# A minibinder at the surface of a Eubacteriales phosphatase

The starting design is a 67-residue minibinder with four helices, set against a patch of helices and loops on a phosphatase from Eubacteriales.

Target sequence: MQKNIILDFDGTLIDTERVMMRSVMEYAEMNGVPNDEEFMLKFVGVSPQYIAGLMKDRFGADFDAVGFINGAVDYFNKTLVTRPTPLMDGAKELLEFLKNDGWYMGLATSTYRKIVDFELKYHDIAKYFDVVVCGNEVEHTKPSPEIYLKTAGLMGVLPKNCFALEDSTVGIESALSAGMKTVAIPDLHKISDENREKCFAVVKDRYDAIRLFRSLDEKE

Starting binder sequence: KVSDDGYNDTLDELLDEIEKAVDAGLSPEEVVEKWIELRREHFTLEQRVETAMYGALSYLFEGLKKR

Binder helix 1 lies beside target Y112 and K114, while helix 2 follows target D74, N77 and K78. Helix 3 runs from target P48 toward D10 and T16, and helix 4 meets target P84 and F118.

All structures and binding effects described here are computed, not measured. Each step mutates the best design so far and is judged against it.

## Helices 2 and 3 and their flanks

The first step combines W35T and F61I. Binder W35 grazes target N77, and binder F61 rests on target P84. The result is a predicted loss. Neither replacement holds a contact, and helix 1 loses touch with target K114. The smaller side chains probably lack the reach of the rings, though either mutation could be responsible.

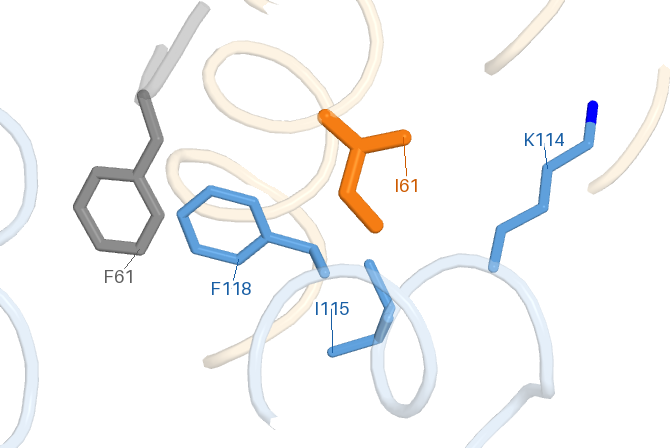
F61I near target K114, I115 and F118, with the old binder laid onto the new pose, the old side chain gray, the new one orange and target residues blue. Dashes in these pictures mark polar contacts in a single prediction; some don't hold up in repeat predictions, and the text doesn't count them.

E33N and R48W replace a salt bridge to target K78 and a hydrogen bond to target N70, respectively. The modelled interaction gets weaker. Binder N33 only brushes K78, W48 lies against target V73 and D74, and contacts disappear farther along helix 3. The bulky indole may keep that helix from settling.

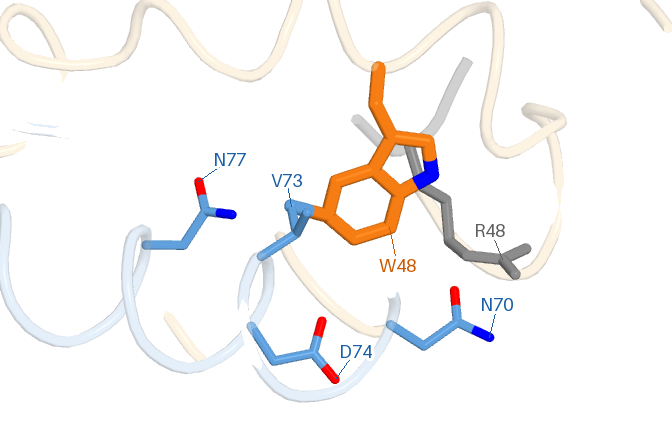
R48W beside target N70, V73, D74 and N77.

Next come I36M and Y54A. Binder I36 touches target D74, N77 and K78, while binder Y54 reaches target D10, T16, T111 and I115. The pair is expected to reduce affinity. Methionine keeps the same partners, but alanine retains only I115, which suggests that the missing ring is the costlier change.

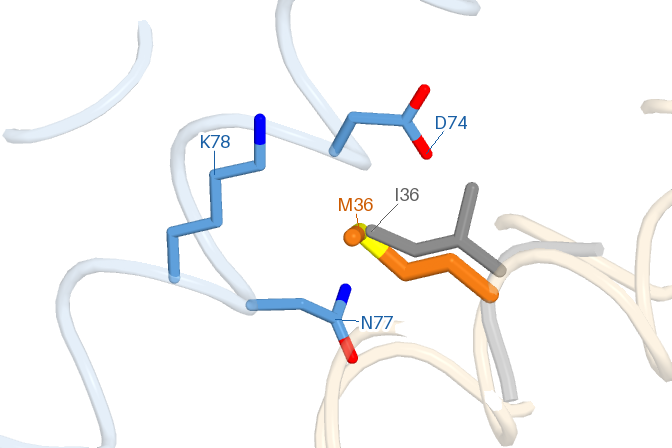
I36M with target D74, N77 and K78.

D16E lengthens the acid paired with target K114, and R39Q neutralizes a residue hydrogen-bonded to target N77. Predicted binding is essentially unchanged, so the starting design stays. Binder Q39 preserves the hydrogen bond, whereas E16 gives up the salt bridge. Neither that bridge nor the charge at position 39 appears essential.

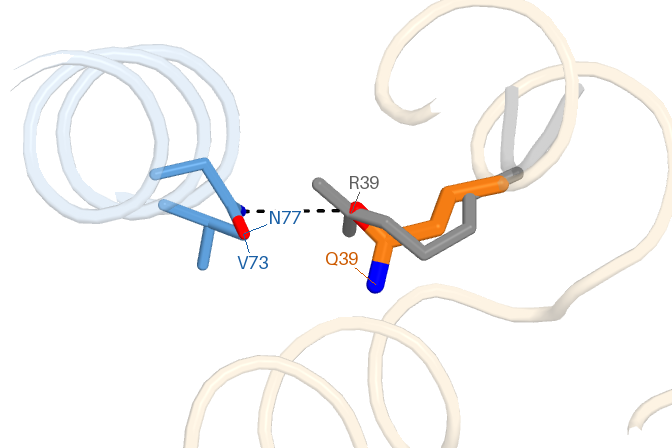
R39Q near target V73 and N77.

## The end of helix 3 and the neighboring loop

M53R changes a side chain lying against target T16 and F76, and L64F changes one with no regular partner. The modelled interface holds about level, and neither mutation is kept. Binder R53 retains T16 but not F76, while F64 finds target V81. Small gains and losses may cancel.

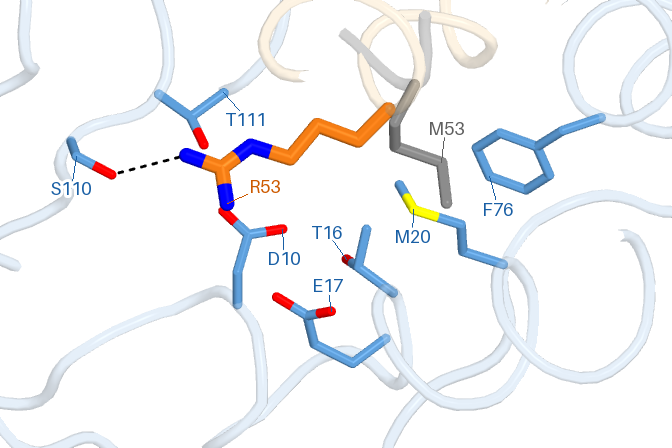
M53R among target D10, T16, M20 and F76.

L15Y, M53T, A56R and Y59W enter together. Binder L15 contacts target Y112 and K114, M53 contacts target T16 and F76, A56 skims target I115, and Y59 has no lasting contact. The modelled interface improves, and all four are carried forward. Binder R56 forms salt bridges with target D10 and E119, and W59 covers target K114, I115 and F118. Binder T53 meets target T16 and M20, while Y15 stays on target Y112. Pairing with the two acids and adding a broad ring are both plausible causes, but neither is isolated.

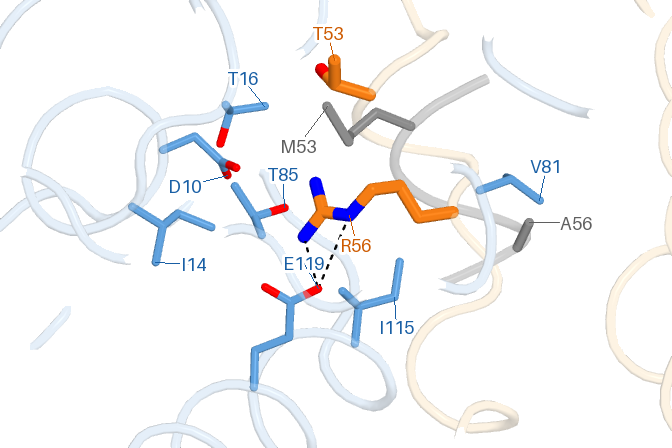
M53T and A56R with target D10, T16, I115 and E119.

## Helix 2 and the contacts around helix 4

R39Y acts alone, on an arginine that now only grazes target N77. It is predicted to impair binding. The tyrosine engages N77 no more closely, and binder E33 loses its salt bridge to target K78. A rigid ring here may disturb helix 2 while offering nothing in return.

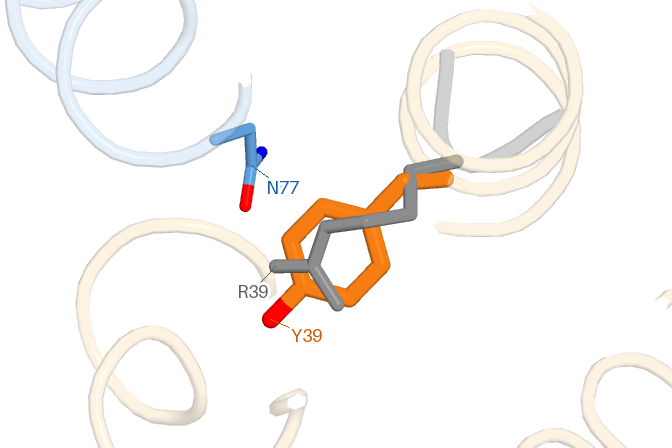
R39Y next to target N77.

The next step pairs P28R with L64F. Binder P28 currently has no stable partner, and L64 touches target T82. This brings a predicted gain, and both mutations are kept. Binder R28 hydrogen-bonds to target T82 and the backbone of K78 and T79. Binder F64 stays on T82, and F61 adds target Y122. Arginine suits the exposed carbonyls at a helix end, which may explain the gain, although L64F could contribute in this setting.

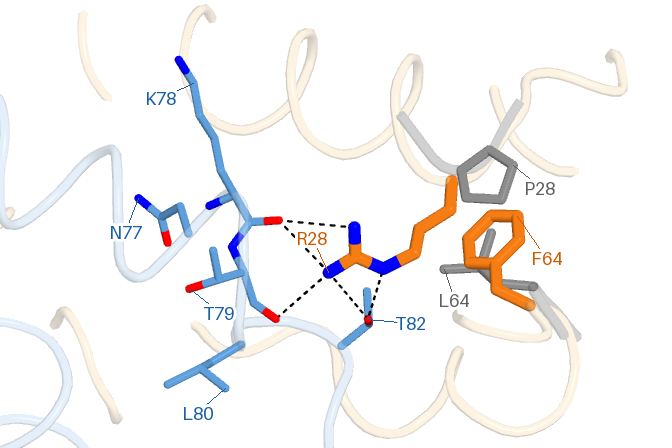
P28R and L64F near target K78, T79 and T82.

L45F enlarges a residue touching target P48, I69 and N70, while F61P replaces a ring nestled among target T82, R83, P84, F118 and Y122. The modelled interface deteriorates. Binder F45 adds target V66, but P61 holds none of the ring's partners, and binder R28 loses its bonds to the target backbone. Vacating that site, with a proline that can also distort helix 4, probably outweighs the added contact.

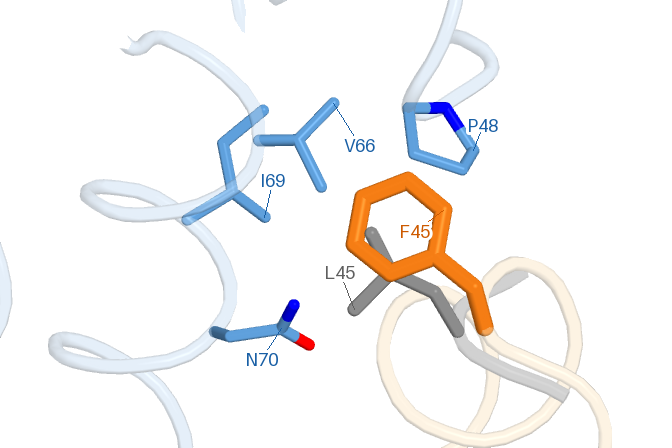
L45F among target P48, V66, I69 and N70.

E33F and R40Y put aromatic rings on helix 2, where binder E33 lightly touches target K78 and R40 forms a salt bridge with target D74. The predicted loss is large. The binder can no longer be placed reliably, so its new contacts are unknown. Losing the charge pair with D74 is one possible cause.

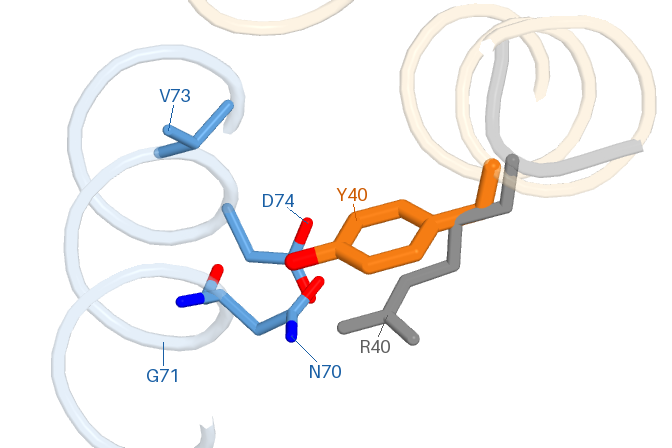
R40Y near target N70, G71, V73 and D74, with the variant laid onto the earlier design's pose.

D9E, T44S, R56P and F61R follow. Binder D9 and T44 have no regular partners, R56 pairs with target D10 and E119 and touches I115, and F61 fills the site around target P84, F118 and Y122. The modelled interaction gets much weaker. The binder moves, with P56, E9 and S44 holding no contacts and R61 merely skimming target F118. Losing the paired charges and the aromatic packing at once is a likelier cause than the two conservative mutations.

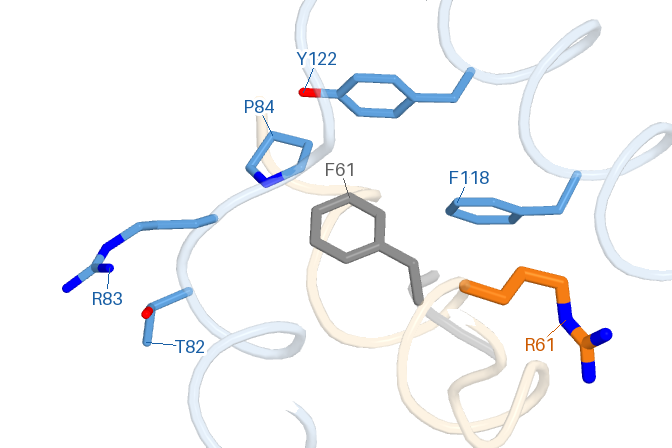
F61R beside target T82, R83, P84, F118 and Y122.

V32Y, R40M, L45Q and E46I span helices 2 and 3. Binder V32 touches target K78, R40 pairs with target D74, and both L45 and E46 meet target P48, with L45 also reaching target I69 and N70. Together they are expected to reduce affinity sharply. No dependable binding arrangement emerges. Removing a salt bridge while making a hydrophobic contact polar could be responsible, but the effects cannot be separated.

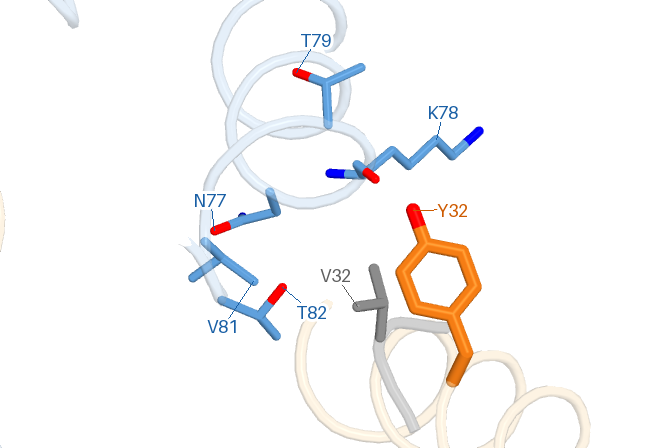
V32Y near target N77, K78, V81 and T82, with the variant laid onto the earlier design's pose.

R39S, made alone, shortens the helix 2 arginine that only brushes target N77. It is predicted to improve binding and joins the best design so far. The serine itself has no steady partner. Elsewhere, binder Y15 adds target K114 and I115, and binder R28 trades its hydrogen bonds for contact with target V81. These contacts do not directly explain the gain. Since glutamine made no evident difference and tyrosine brought a predicted loss, a small side chain may simply leave the helices more room to settle.

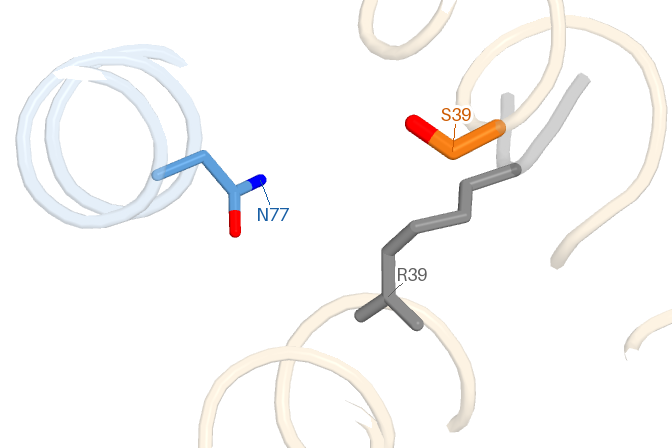
R39S next to target N77.

## Helix 1, the loop and the charged contacts

Y15F removes a hydroxyl from the ring lying on target Y112, K114 and I115, and W59F shrinks the ring covering target K114, I115 and F118. A predicted loss follows. The binder changes position, with F15 keeping target Y112 and K114 and F59 meeting target V81 and F118. Neither ring now touches I115, which suggests that the larger aromatics cover this hydrophobic spot better, though their separate shares are unknown.

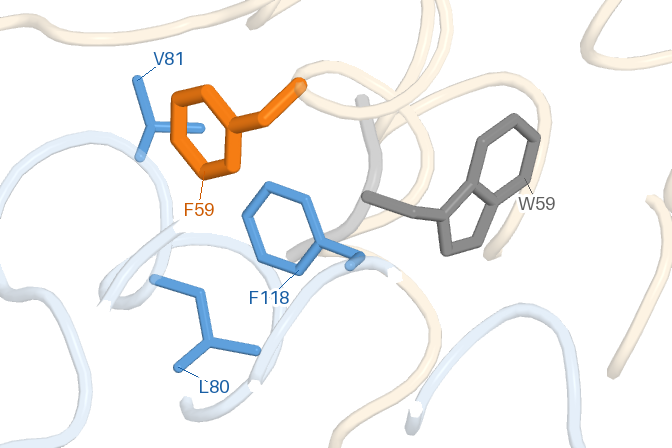
W59F near target L80, V81 and F118, with the old binder laid onto the new pose.

R28F and R40K replace two arginines on helix 2. Binder R28 lies against target V81 and T82, while R40 touches target N70 and pairs with D74. The modelled interface deteriorates markedly. Binder K40 keeps the salt bridge and F28 finds target L80, but the binder shifts, and its N8 and D12 lose their hydrogen bonds to target Y112. A positive charge at position 40 is evidently not enough to hold this variant in place, and arginine's wider hydrogen-bonding reach may matter at either position.

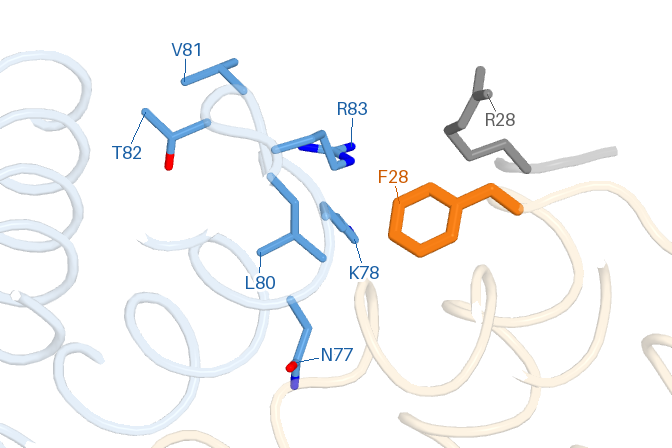
R28F among target K78, L80, V81 and T82.

The next step combines N8S, Y15R, R56K and E62R. Binder N8 engages target Y112 and N136, and Y15 covers target Y112, K114 and I115. Binder R56 bridges target D10 and E119, and E62 rests on target F118. The set is predicted to impair binding severely. In the displaced binder, S8 and R62 have no lasting contacts, R15 keeps only Y112, and K56 hydrogen-bonds to target T85 instead of the acids. Lysine may be unable to span both carboxylates as arginine's broad guanidinium group does, but the other mutations could account for much of the loss.

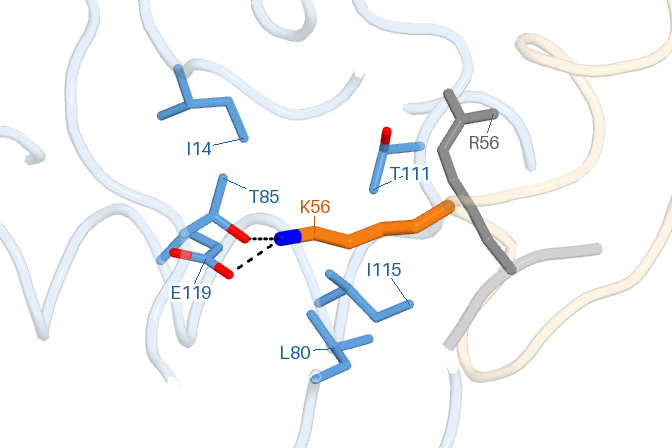
R56K near target T85, I115 and E119, with the old binder laid onto the new pose.

E19Q and E33M neutralize acids on helices 1 and 2, which form salt bridges with target K114 and K78, respectively. The pair is expected to enhance affinity, and both are kept. Neither new side chain holds a target contact, but binder R28 regains a hydrogen bond to the backbone of target K78, I36 meets target N77, and Y54 meets target D10. Salt bridges to flexible surface lysines are often worth little, and releasing them may permit a better fit elsewhere. On that reading, the losses with E33N and E33F may owe more to the mutations that accompanied them.

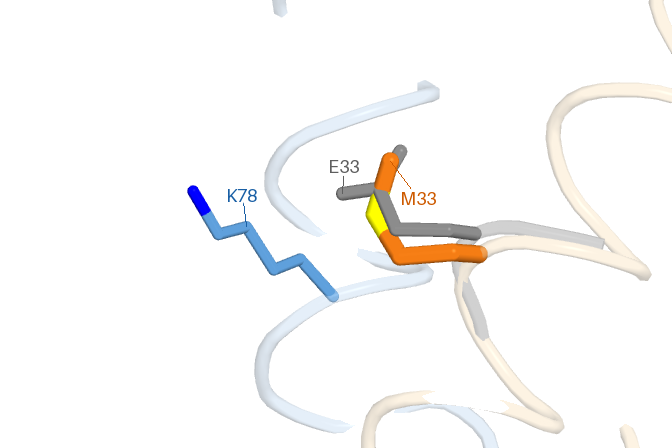
E33M beside target K78.

D12V and R56L exchange charged side chains for hydrophobic ones. Binder D12 hydrogen-bonds to target Y112, and R56 pairs with target D10 and E119. The outcome is a large predicted loss. Binder V12 still lies against Y112, but L56 only grazes target N77, the binder moves, and its Y54 leaves target D10. Leucine cannot compensate the two acids, a likely cause given that proline and lysine also lost those bridges in variants that fared much worse.

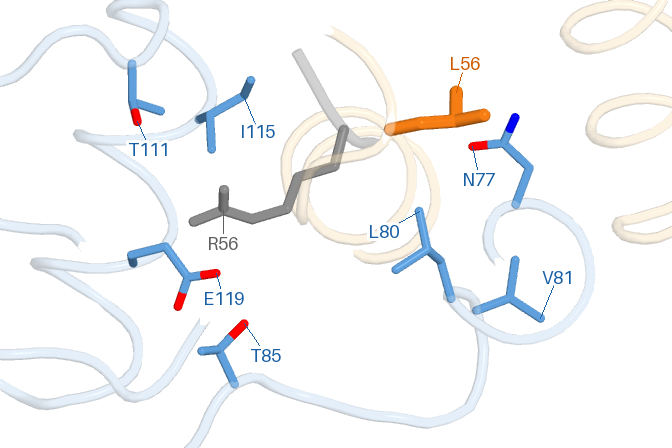
R56L among target N77, L80, I115 and E119.

## The interface as a whole

The best design overall carries L15Y, E19Q, P28R, E33M, R39S, M53T, A56R, Y59W and L64F. It is predicted to bind far better than the starting design, and its interface is modelled with confidence.

Final binder sequence: KVSDDGYNDTLDELYDEIQKAVDAGLSREEVVMKWIELSREHFTLEQRVETATYGRLSWLFEGFKKR

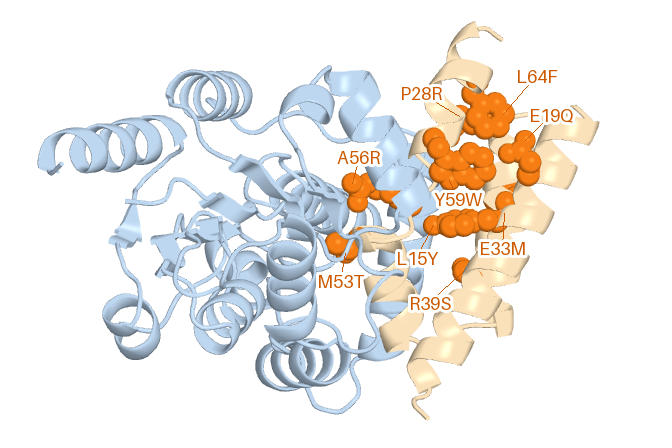
The whole final complex, with the target pale blue, the binder pale orange and the side chains that differ from the start as orange spheres.

The predictions favor arginine at binder position 56, between target D10 and E119, and at position 40, opposite target D74. They also favor keeping binder R48 beside target N70 and R28 near the backbone of target K78. Around these polar anchors they favor large aromatics: Y54 against target D10, S110 and T111, Y15 and W59 over target K114 and I115, and F61 among target P84, F118 and Y122. Binder I36 and L45 supply aliphatic packing. Most of these preferences are inferred from combined mutations.

At the margins, the predictions favor a small residue at binder position 39 and accept neutral ones at 19 and 33, so not every salt bridge needs preserving. They weigh against replacing the anchoring arginines, even with lysine, against shrinking the packed aromatics, and against adding rings at binder positions 28, 39, 40 or 48.